Designing a minibinder for a Mesotoga tetratricopeptide repeat protein

The target was a tetratricopeptide repeat protein from an unclassified Mesotoga, possibly just one domain of it.

Target sequence: MEDNTEIKDRVVELLTEYMSVPESDLSLKITYLNKAISSLNHQGNTLAAHGIVEREIRRFDNCDSLEMAVLLNSMIKLSALVGDFAGAVEYSRRAQTICREKEEEGLLTRVLINTSGIYFKMKEYDKAFSNANKALQMARKKW

Starting binder sequence: DEEELEFQKDLLKAAFDLQIDKLTDEDDIEKAKEIEDYAMKALDEGASKKEKEEAKEKIAELEENPAINKFLKKFFESLAEEFD

Structure prediction before any mutation:
Amino acid sequence: MEDNTEIKDRVVELLTEYMSVPESDLSLKITYLNKAISSLNHQGNTLAAHGIVEREIRRFDNCDSLEMAVLLNSMIKLSALVGDFAGAVEYSRRAQTICREKEEEGLLTRVLINTSGIYFKMKEYDKAFSNANKALQMARKKW
Amino acid sequence: DEEELEFQKDLLKAAFDLQIDKLTDEDDIEKAKEIEDYAMKALDEGASKKEKEEAKEKIAELEENPAINKFLKKFFESLAEEFD
Repeated sequence: MEDNTEIKDRVVELLTEYMSVPESDLSLKITYLNKAISSLNHQGNTLAAHGIVEREIRRFDNCDSLEMAVLLNSMIKLSALVGDFAGAVEYSRRAQTICREKEEEGLLTRVLINTSGIYFKMKEYDKAFSNANKALQMARKKW
Repeated sequence: DEEELEFQKDLLKAAFDLQIDKLTDEDDIEKAKEIEDYAMKALDEGASKKEKEEAKEKIAELEENPAINKFLKKFFESLAEEFD
């Protein structure tokens, strides 16, 4: 019978893998970080997830990969949860740039939706609806 | 091309209408429909800068109503769930 100890061990395992990847392979490092953050979010440990990424994200200042955009998208919501709306907007701007350059419409749609929620909380309604509308237009293309 | 533009407006309107259908208070429904109209005006490229600013002010005023605040929160949450 599996228990909560096994679930907690998965996050530790993923972070251990993250720390063991050399700095020469930032893509794999970000991949493990994304998996650890996803597991923490699933557990409801969003403060821990935010804290870990906030400490580590400067390592990836020059990364423009798909997995970096995934990490940035996670930080949009996590930053908003801790009240850092300015940070959330900056992570959104960077994630959008990567997604557009790599033509990643699925991820861009999710980034725009999350960003619309951020602008709504900031009471910037024109930007909130603009981002939501762009996301809906992109989703229509897929259907 | 006119059909595509019309369809794009219909998607945002449809998303609003789905959330409006969940409301039961007639005054809340009327105010939510006003929000919908102002949102469409704010996105209208033919609208003047003054008209867009007025739309934003009206949305802010209506959002002071707790029921409308909750409606808008649910609207954006439902979009996030759809694509999450």

All structures and binding effects described here were predicted by computer, and none was measured.

The first variant, K73S+D84N, outperformed the starting binder in silico and became the template. The start had no reliable placement on the target. Now S73, in the binder's fifth helix, grazed target F120, and the terminal N84 grazed target R110. Each mutation removed a charge, but such faint contacts did not explain the gain.

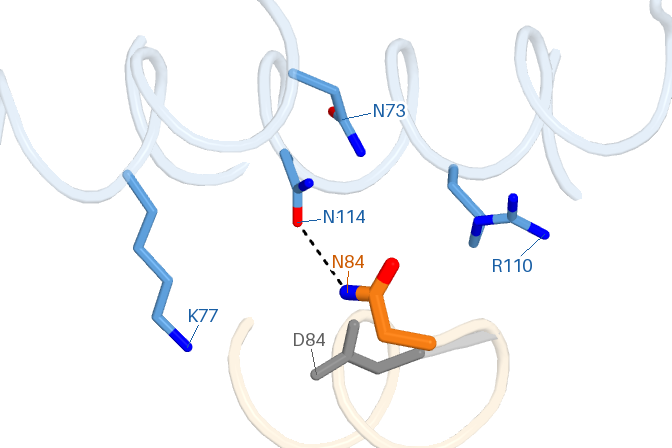
D84N near target N73, K77, R110 and N114, with the old side chain in gray, the new one in orange and target residues in blue. In every panel, a dashed line is a polar contact in that particular model; the discussion ignores those that don't recur across predictions.

With A60I+L72F, the modelled interface deteriorated sharply, and the binder lost its defined pose. Its A60, in the fourth helix, had rested against target Y125, and its L72, in the fifth, against target F120. Both replacements were bulkier, so either may have crowded the neighboring ring.

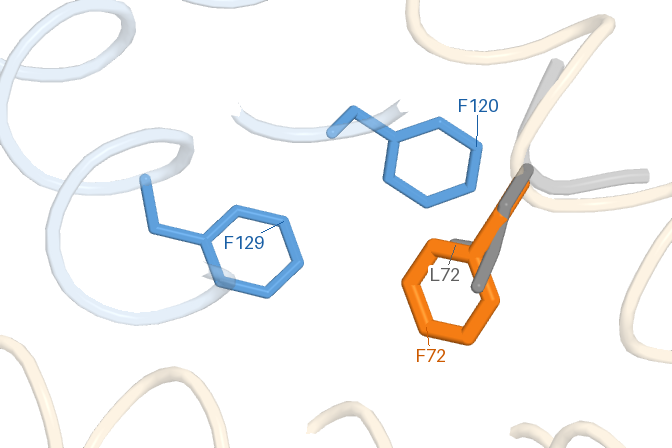
L72F beside target F120 and F129.

F76L+A80S underperformed the template by a wide margin in silico, leaving no convincing pose. In the fifth helix, binder F76 had nestled among target S116, G117, F120, A128 and F129, while binder A80 only brushed target I113 and N114. Small residues such as glycine and alanine leave room for a flat ring, a space that leucine might fill poorly.

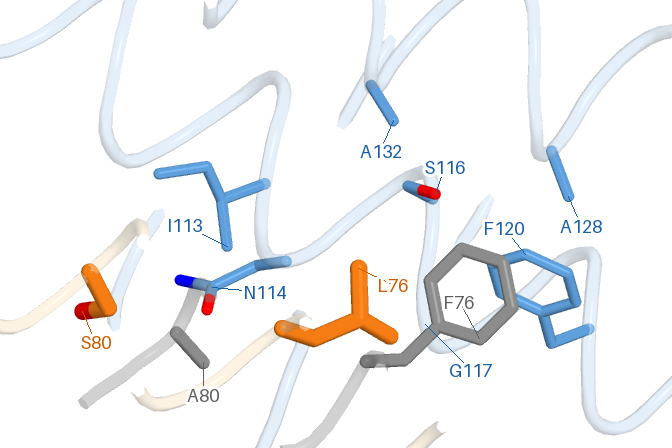
F76L and A80S with target I113, N114, S116, G117, F120, A128 and A132.

E63Q+F76L also made the modelled interface much worse, with no settled placement. Binder E63, in the fourth helix, had lain against target F120 and Y125, hydrogen bonding to the tyrosine and forming a salt bridge with target K123. Glutamine cannot form that bridge, but the ring at binder position 76 was gone too, so either loss could have been responsible.

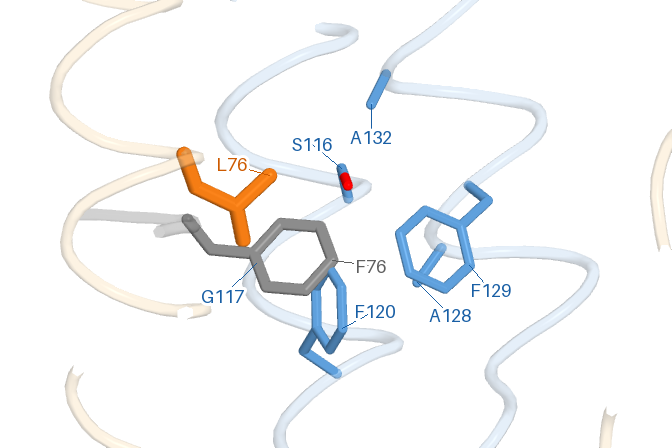
F76L among target S116, G117, F120, A128, F129 and A132.

F7Y+F76M fell far behind in silico, and its position on the target became uncertain. Binder F7, in the first helix, had leaned on target R140, and tyrosine added a hydroxyl to that ring. Methionine at binder position 76 was hydrophobic but flexible, and perhaps a poor substitute for a rigid aromatic group.

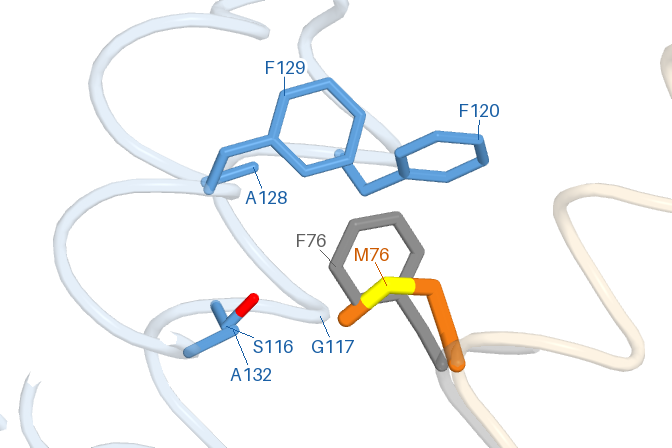
F76M surrounded by target S116, G117, F120, A128, F129 and A132.

E4Y+L12F+F16Y left the modelled interface about as good as before, and the template stayed. In the binder's second helix, L12 had touched target L136, whereas the larger F12 also reached target F129 and N133. Binder L79 picked up target L136 too. However, binder Y4 lost the glutamate's salt bridge to target R140, and binder Y16 lost the phenylalanine's contact with target F129. Gains and losses may have cancelled.

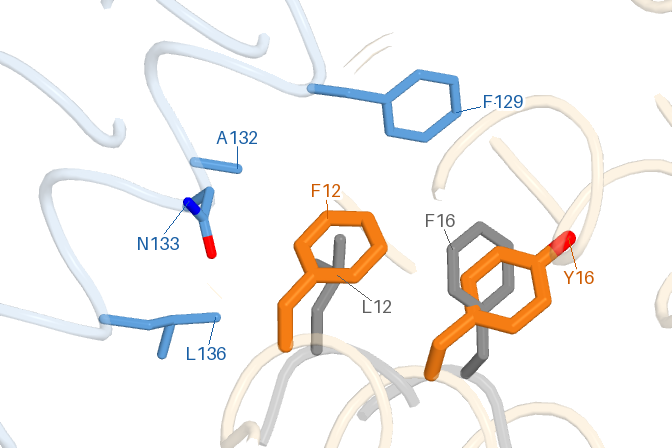
L12F and F16Y near target F129, A132, N133 and L136.

F83Y made no appreciable difference in silico and was not kept. Near the end of the binder's fifth helix, either ring lay against target T109, I113, L136 and A139. This largely hydrophobic patch seemed to tolerate the hydroxyl without rewarding it.

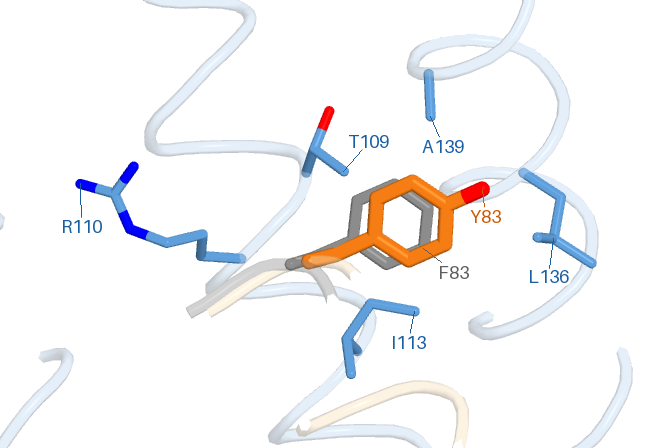
F83Y against target T109, R110, I113, L136 and A139.

The modelled interface deteriorated severely with I59L+F76L, which had no dependable pose. Binder I59, in the fourth helix, had sat against target Y125 and F129, and leucine changed its branching at the same size. F76 had now been replaced alongside several different mutations, always with a large loss, which suggested that its ring mattered.

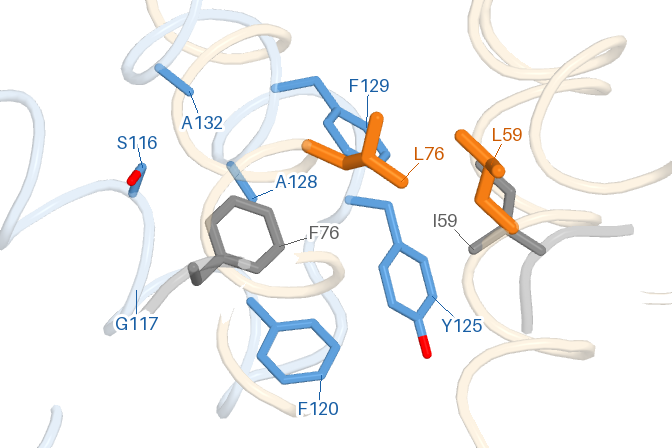
F76L and I59L, with the variant laid onto the earlier design's pose, beside target S116, G117, F120, Y125, A128, F129 and A132.

E4R+A39L+K56E heavily underperformed in silico and could not be placed with confidence. Binder E4 and K56 had formed salt bridges with target R140 and D126, respectively, and both reversals would bring like charges together. In the third helix, binder A39 had lain against target F129, where leucine may not have fitted. Repulsion and crowding were both plausible causes.

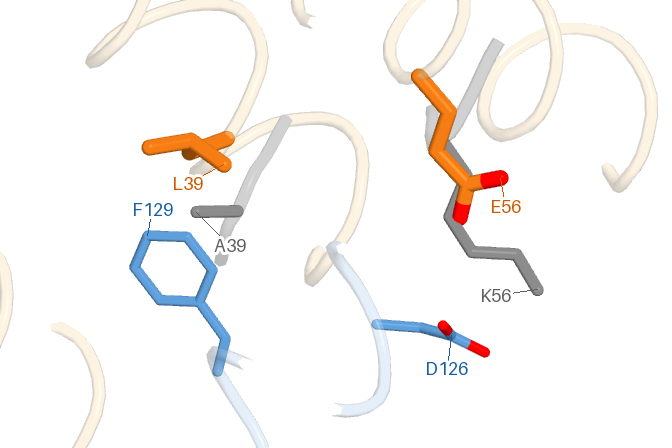
K56E and A39L near target D126 and F129.

With L12F+A42I, the modelled interface improved greatly, and this variant became the template. Binder F12 again extended the leucine's contact with target L136 to F129 and N133. In the third helix, binder I42 reached target D126, where alanine had made no lasting contact. Meanwhile, binder F16 and L43 let go of target F129 and S130, respectively. Added packing probably helped, though neither mutation was tested alone.

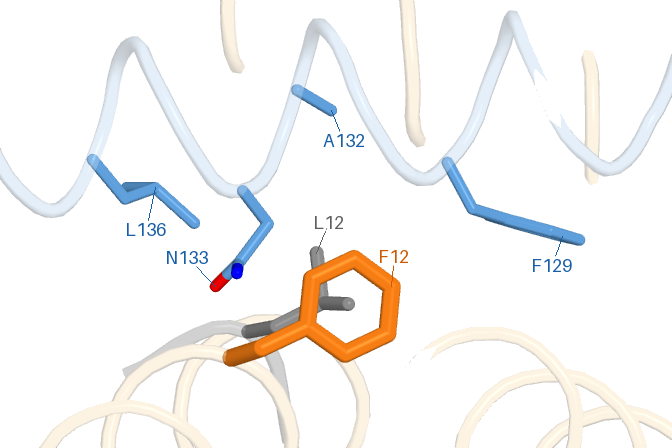
L12F alongside target F129, A132, N133 and L136.

K56A+F76M performed far below the new template in silico. Binder A56 only skimmed target Y125 and D126, without the lysine's salt bridge. Binder M76 kept target S116 and F120 but lost G117, A128 and F129, consistent with an underfilled pocket. Binder E63 also slipped off target F120, while binder F83 gained target A135.

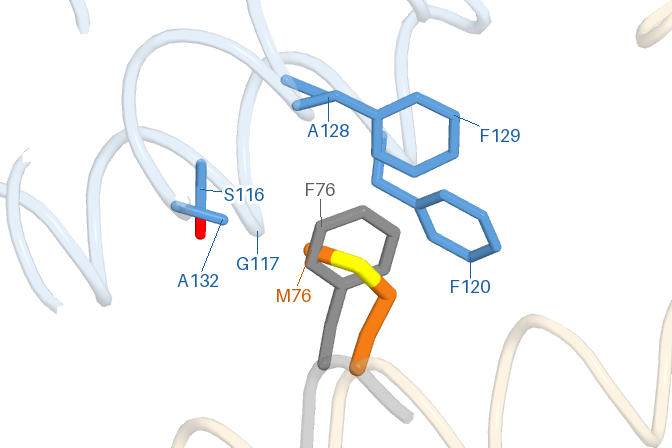
F76M at the site formed by target S116, G117, F120, A128, F129 and A132.

E4R+F12M+A15I roughly matched the template in silico and was set aside. Binder M12 traded target F129 for A132, and binder I15 pressed on target L136, which alanine had only grazed. Binder F16 regained target F129, while binder A60 left target Y125. Binder R4 lost the salt bridge to target R140, suggesting that this bridge was dispensable or that new packing compensated.

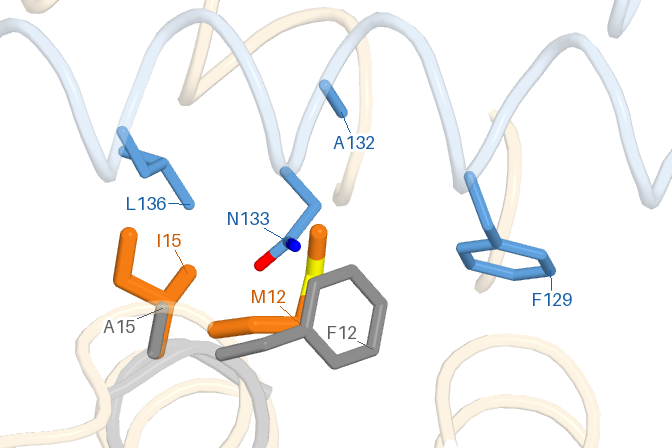
F12M and A15I with target F129, A132, N133 and L136.

F83Y, tried on the current template, again left the modelled interface essentially level and was dropped. The tyrosine kept target I113, L136 and A139 but lost T109. Binder A60 and L79 also lost target Y125 and I113, respectively, at no apparent cost.

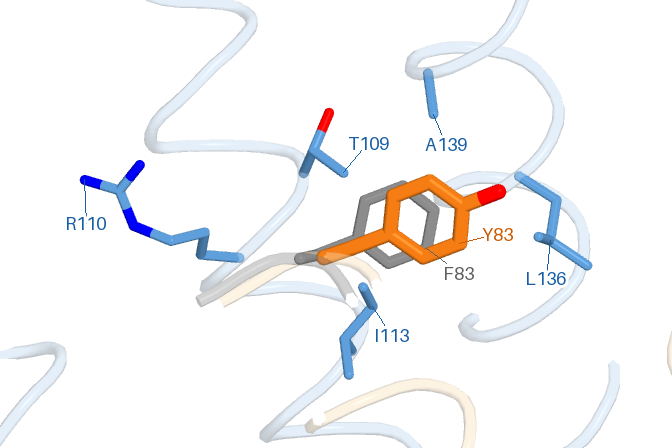
F83Y next to target T109, R110, I113, L136 and A139.

I59M+F83E caused a steep deterioration of the modelled interface. Binder E83 kept target T109 and I113 and formed a salt bridge with K142, but abandoned L136 and A139. Binder M59 held target Y125 and added F129, binder L79 gained target A132, and binder A60 lost target Y125. Putting a charge on a hydrophobic patch was the likelier problem, although the methionine could have contributed.

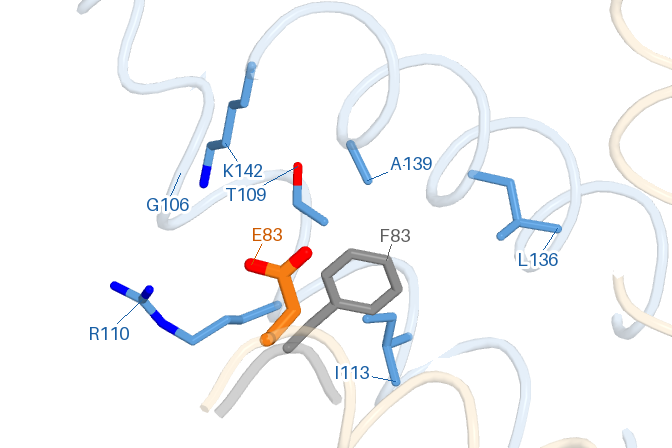
F83E with target G106, T109, R110, I113, L136, A139 and K142.

E63D outperformed the template in silico and replaced it. The shorter acid preserved the packing on target F120 and Y125, the hydrogen bond to Y125 and the salt bridge to K123. Elsewhere, binder K56 gained target Y125 and binder F16 regained target F129. Aspartate may have let the helices sit more snugly while making the same interactions with a less flexible side chain.

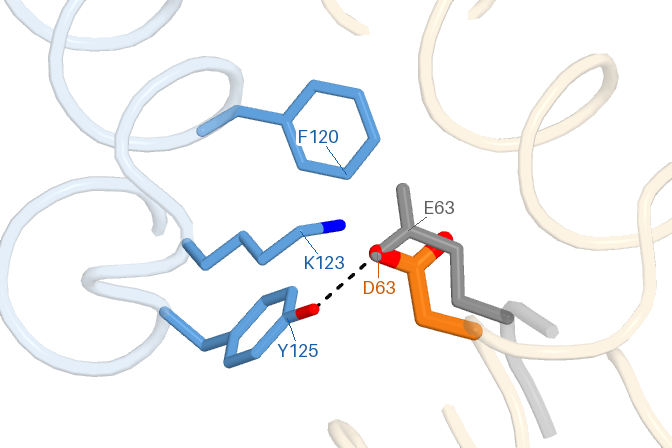
E63D beside target F120, K123 and Y125.

A39Q+L43I+A80S left the modelled interface far poorer. Binder Q39 still touched target F129, but in the same helix I43 lost the leucine's hold on target F129 and N133. Binder S80 merely brushed target K77, I113 and N114. Binder F12, I42 and K56 lost target L136, D126 and Y125, respectively. A larger, polar residue at 39 or altered branching at 43 may have disturbed this whole face.

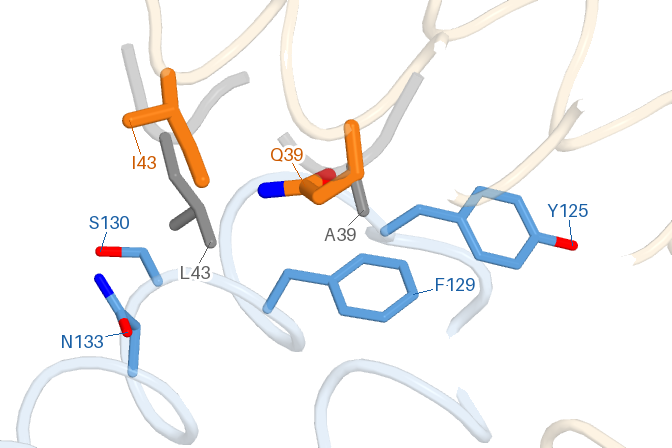
L43I and A39Q near target Y125, F129, S130 and N133.

K56R performed on a par with the template in silico and was not adopted. Binder R56 stayed against target Y125 but lost both the packing and the salt bridge with target D126, despite its positive charge. That bridge therefore seemed inessential.

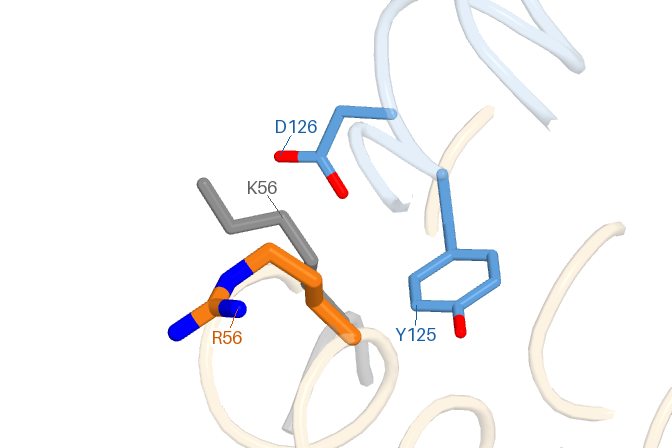
K56R next to target Y125 and D126.

The modelled interface improved with K9T+F12L+K56T, which became the template. Binder T9 grazed target N133 and Q137, where lysine had made no stable contact. The restored L12 kept target N133 and L136 but released F129, and binder T56 lay on target Y125 and D126 without a salt bridge. Target R140 exchanged binder E4 and F7 for a salt bridge with binder D10. Binder Q8 gained a backbone hydrogen bond to target N133, and binder L43 regained target S130. The benefit may have come from this rearrangement, and no single mutation could be credited.

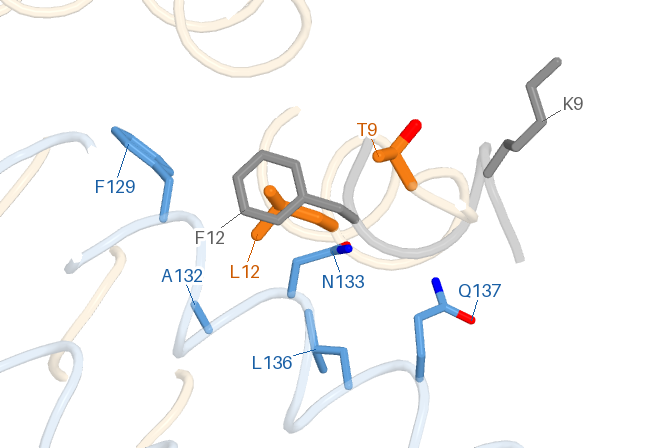
F12L and K9T with target F129, A132, N133, L136 and Q137.

That variant was the best overall, far outperforming the start in silico with a confidently predicted interface. It carried K9T+A42I+K56T+E63D+K73S+D84N.

Final binder sequence: DEEELEFQTDLLKAAFDLQIDKLTDEDDIEKAKEIEDYAMKILDEGASKKEKEEATEKIAELDENPAINKFLSKFFESLAEEFN

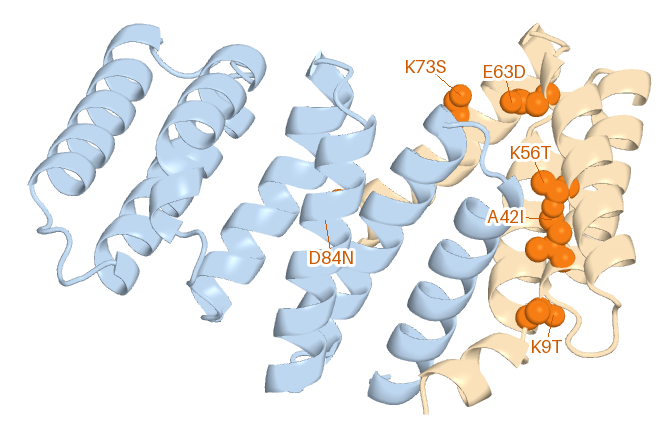
The final complex, with the target in pale blue, the binder in pale orange and side chains that differ from the start as orange spheres.

Taken together, the predictions favored hydrophobic coverage of the target's helices. They favored phenylalanine at binder position 76, among target S116, G117, F120, A128 and F129, and phenylalanine or tyrosine at 83, over target I113, L136 and A139. In the best model, binder F16, I35, A39 and I59 surrounded target F129, while binder L11, L12 and L79 covered target L136. Binder I42 and L43 rested on target D126 and on S130 and N133, respectively. Position 12 accepted leucine, phenylalanine or methionine.

Among polar residues, the predictions preferred aspartate to glutamate at binder position 63, hydrogen bonded to target Y125. The best model also paired binder D10 with target R140 and binder N84 with target N114. Position 56 did not need a positive charge, as threonine served there.

The predictions argued most consistently against replacing binder F76 with leucine or methionine. Acids at binder positions 56 and 83, extra bulk at 39, 60 and 72, isoleucine at 43 and serine at 80 also appeared only in much poorer variants. All of these came with other mutations, so they were grounds for caution rather than isolated effects.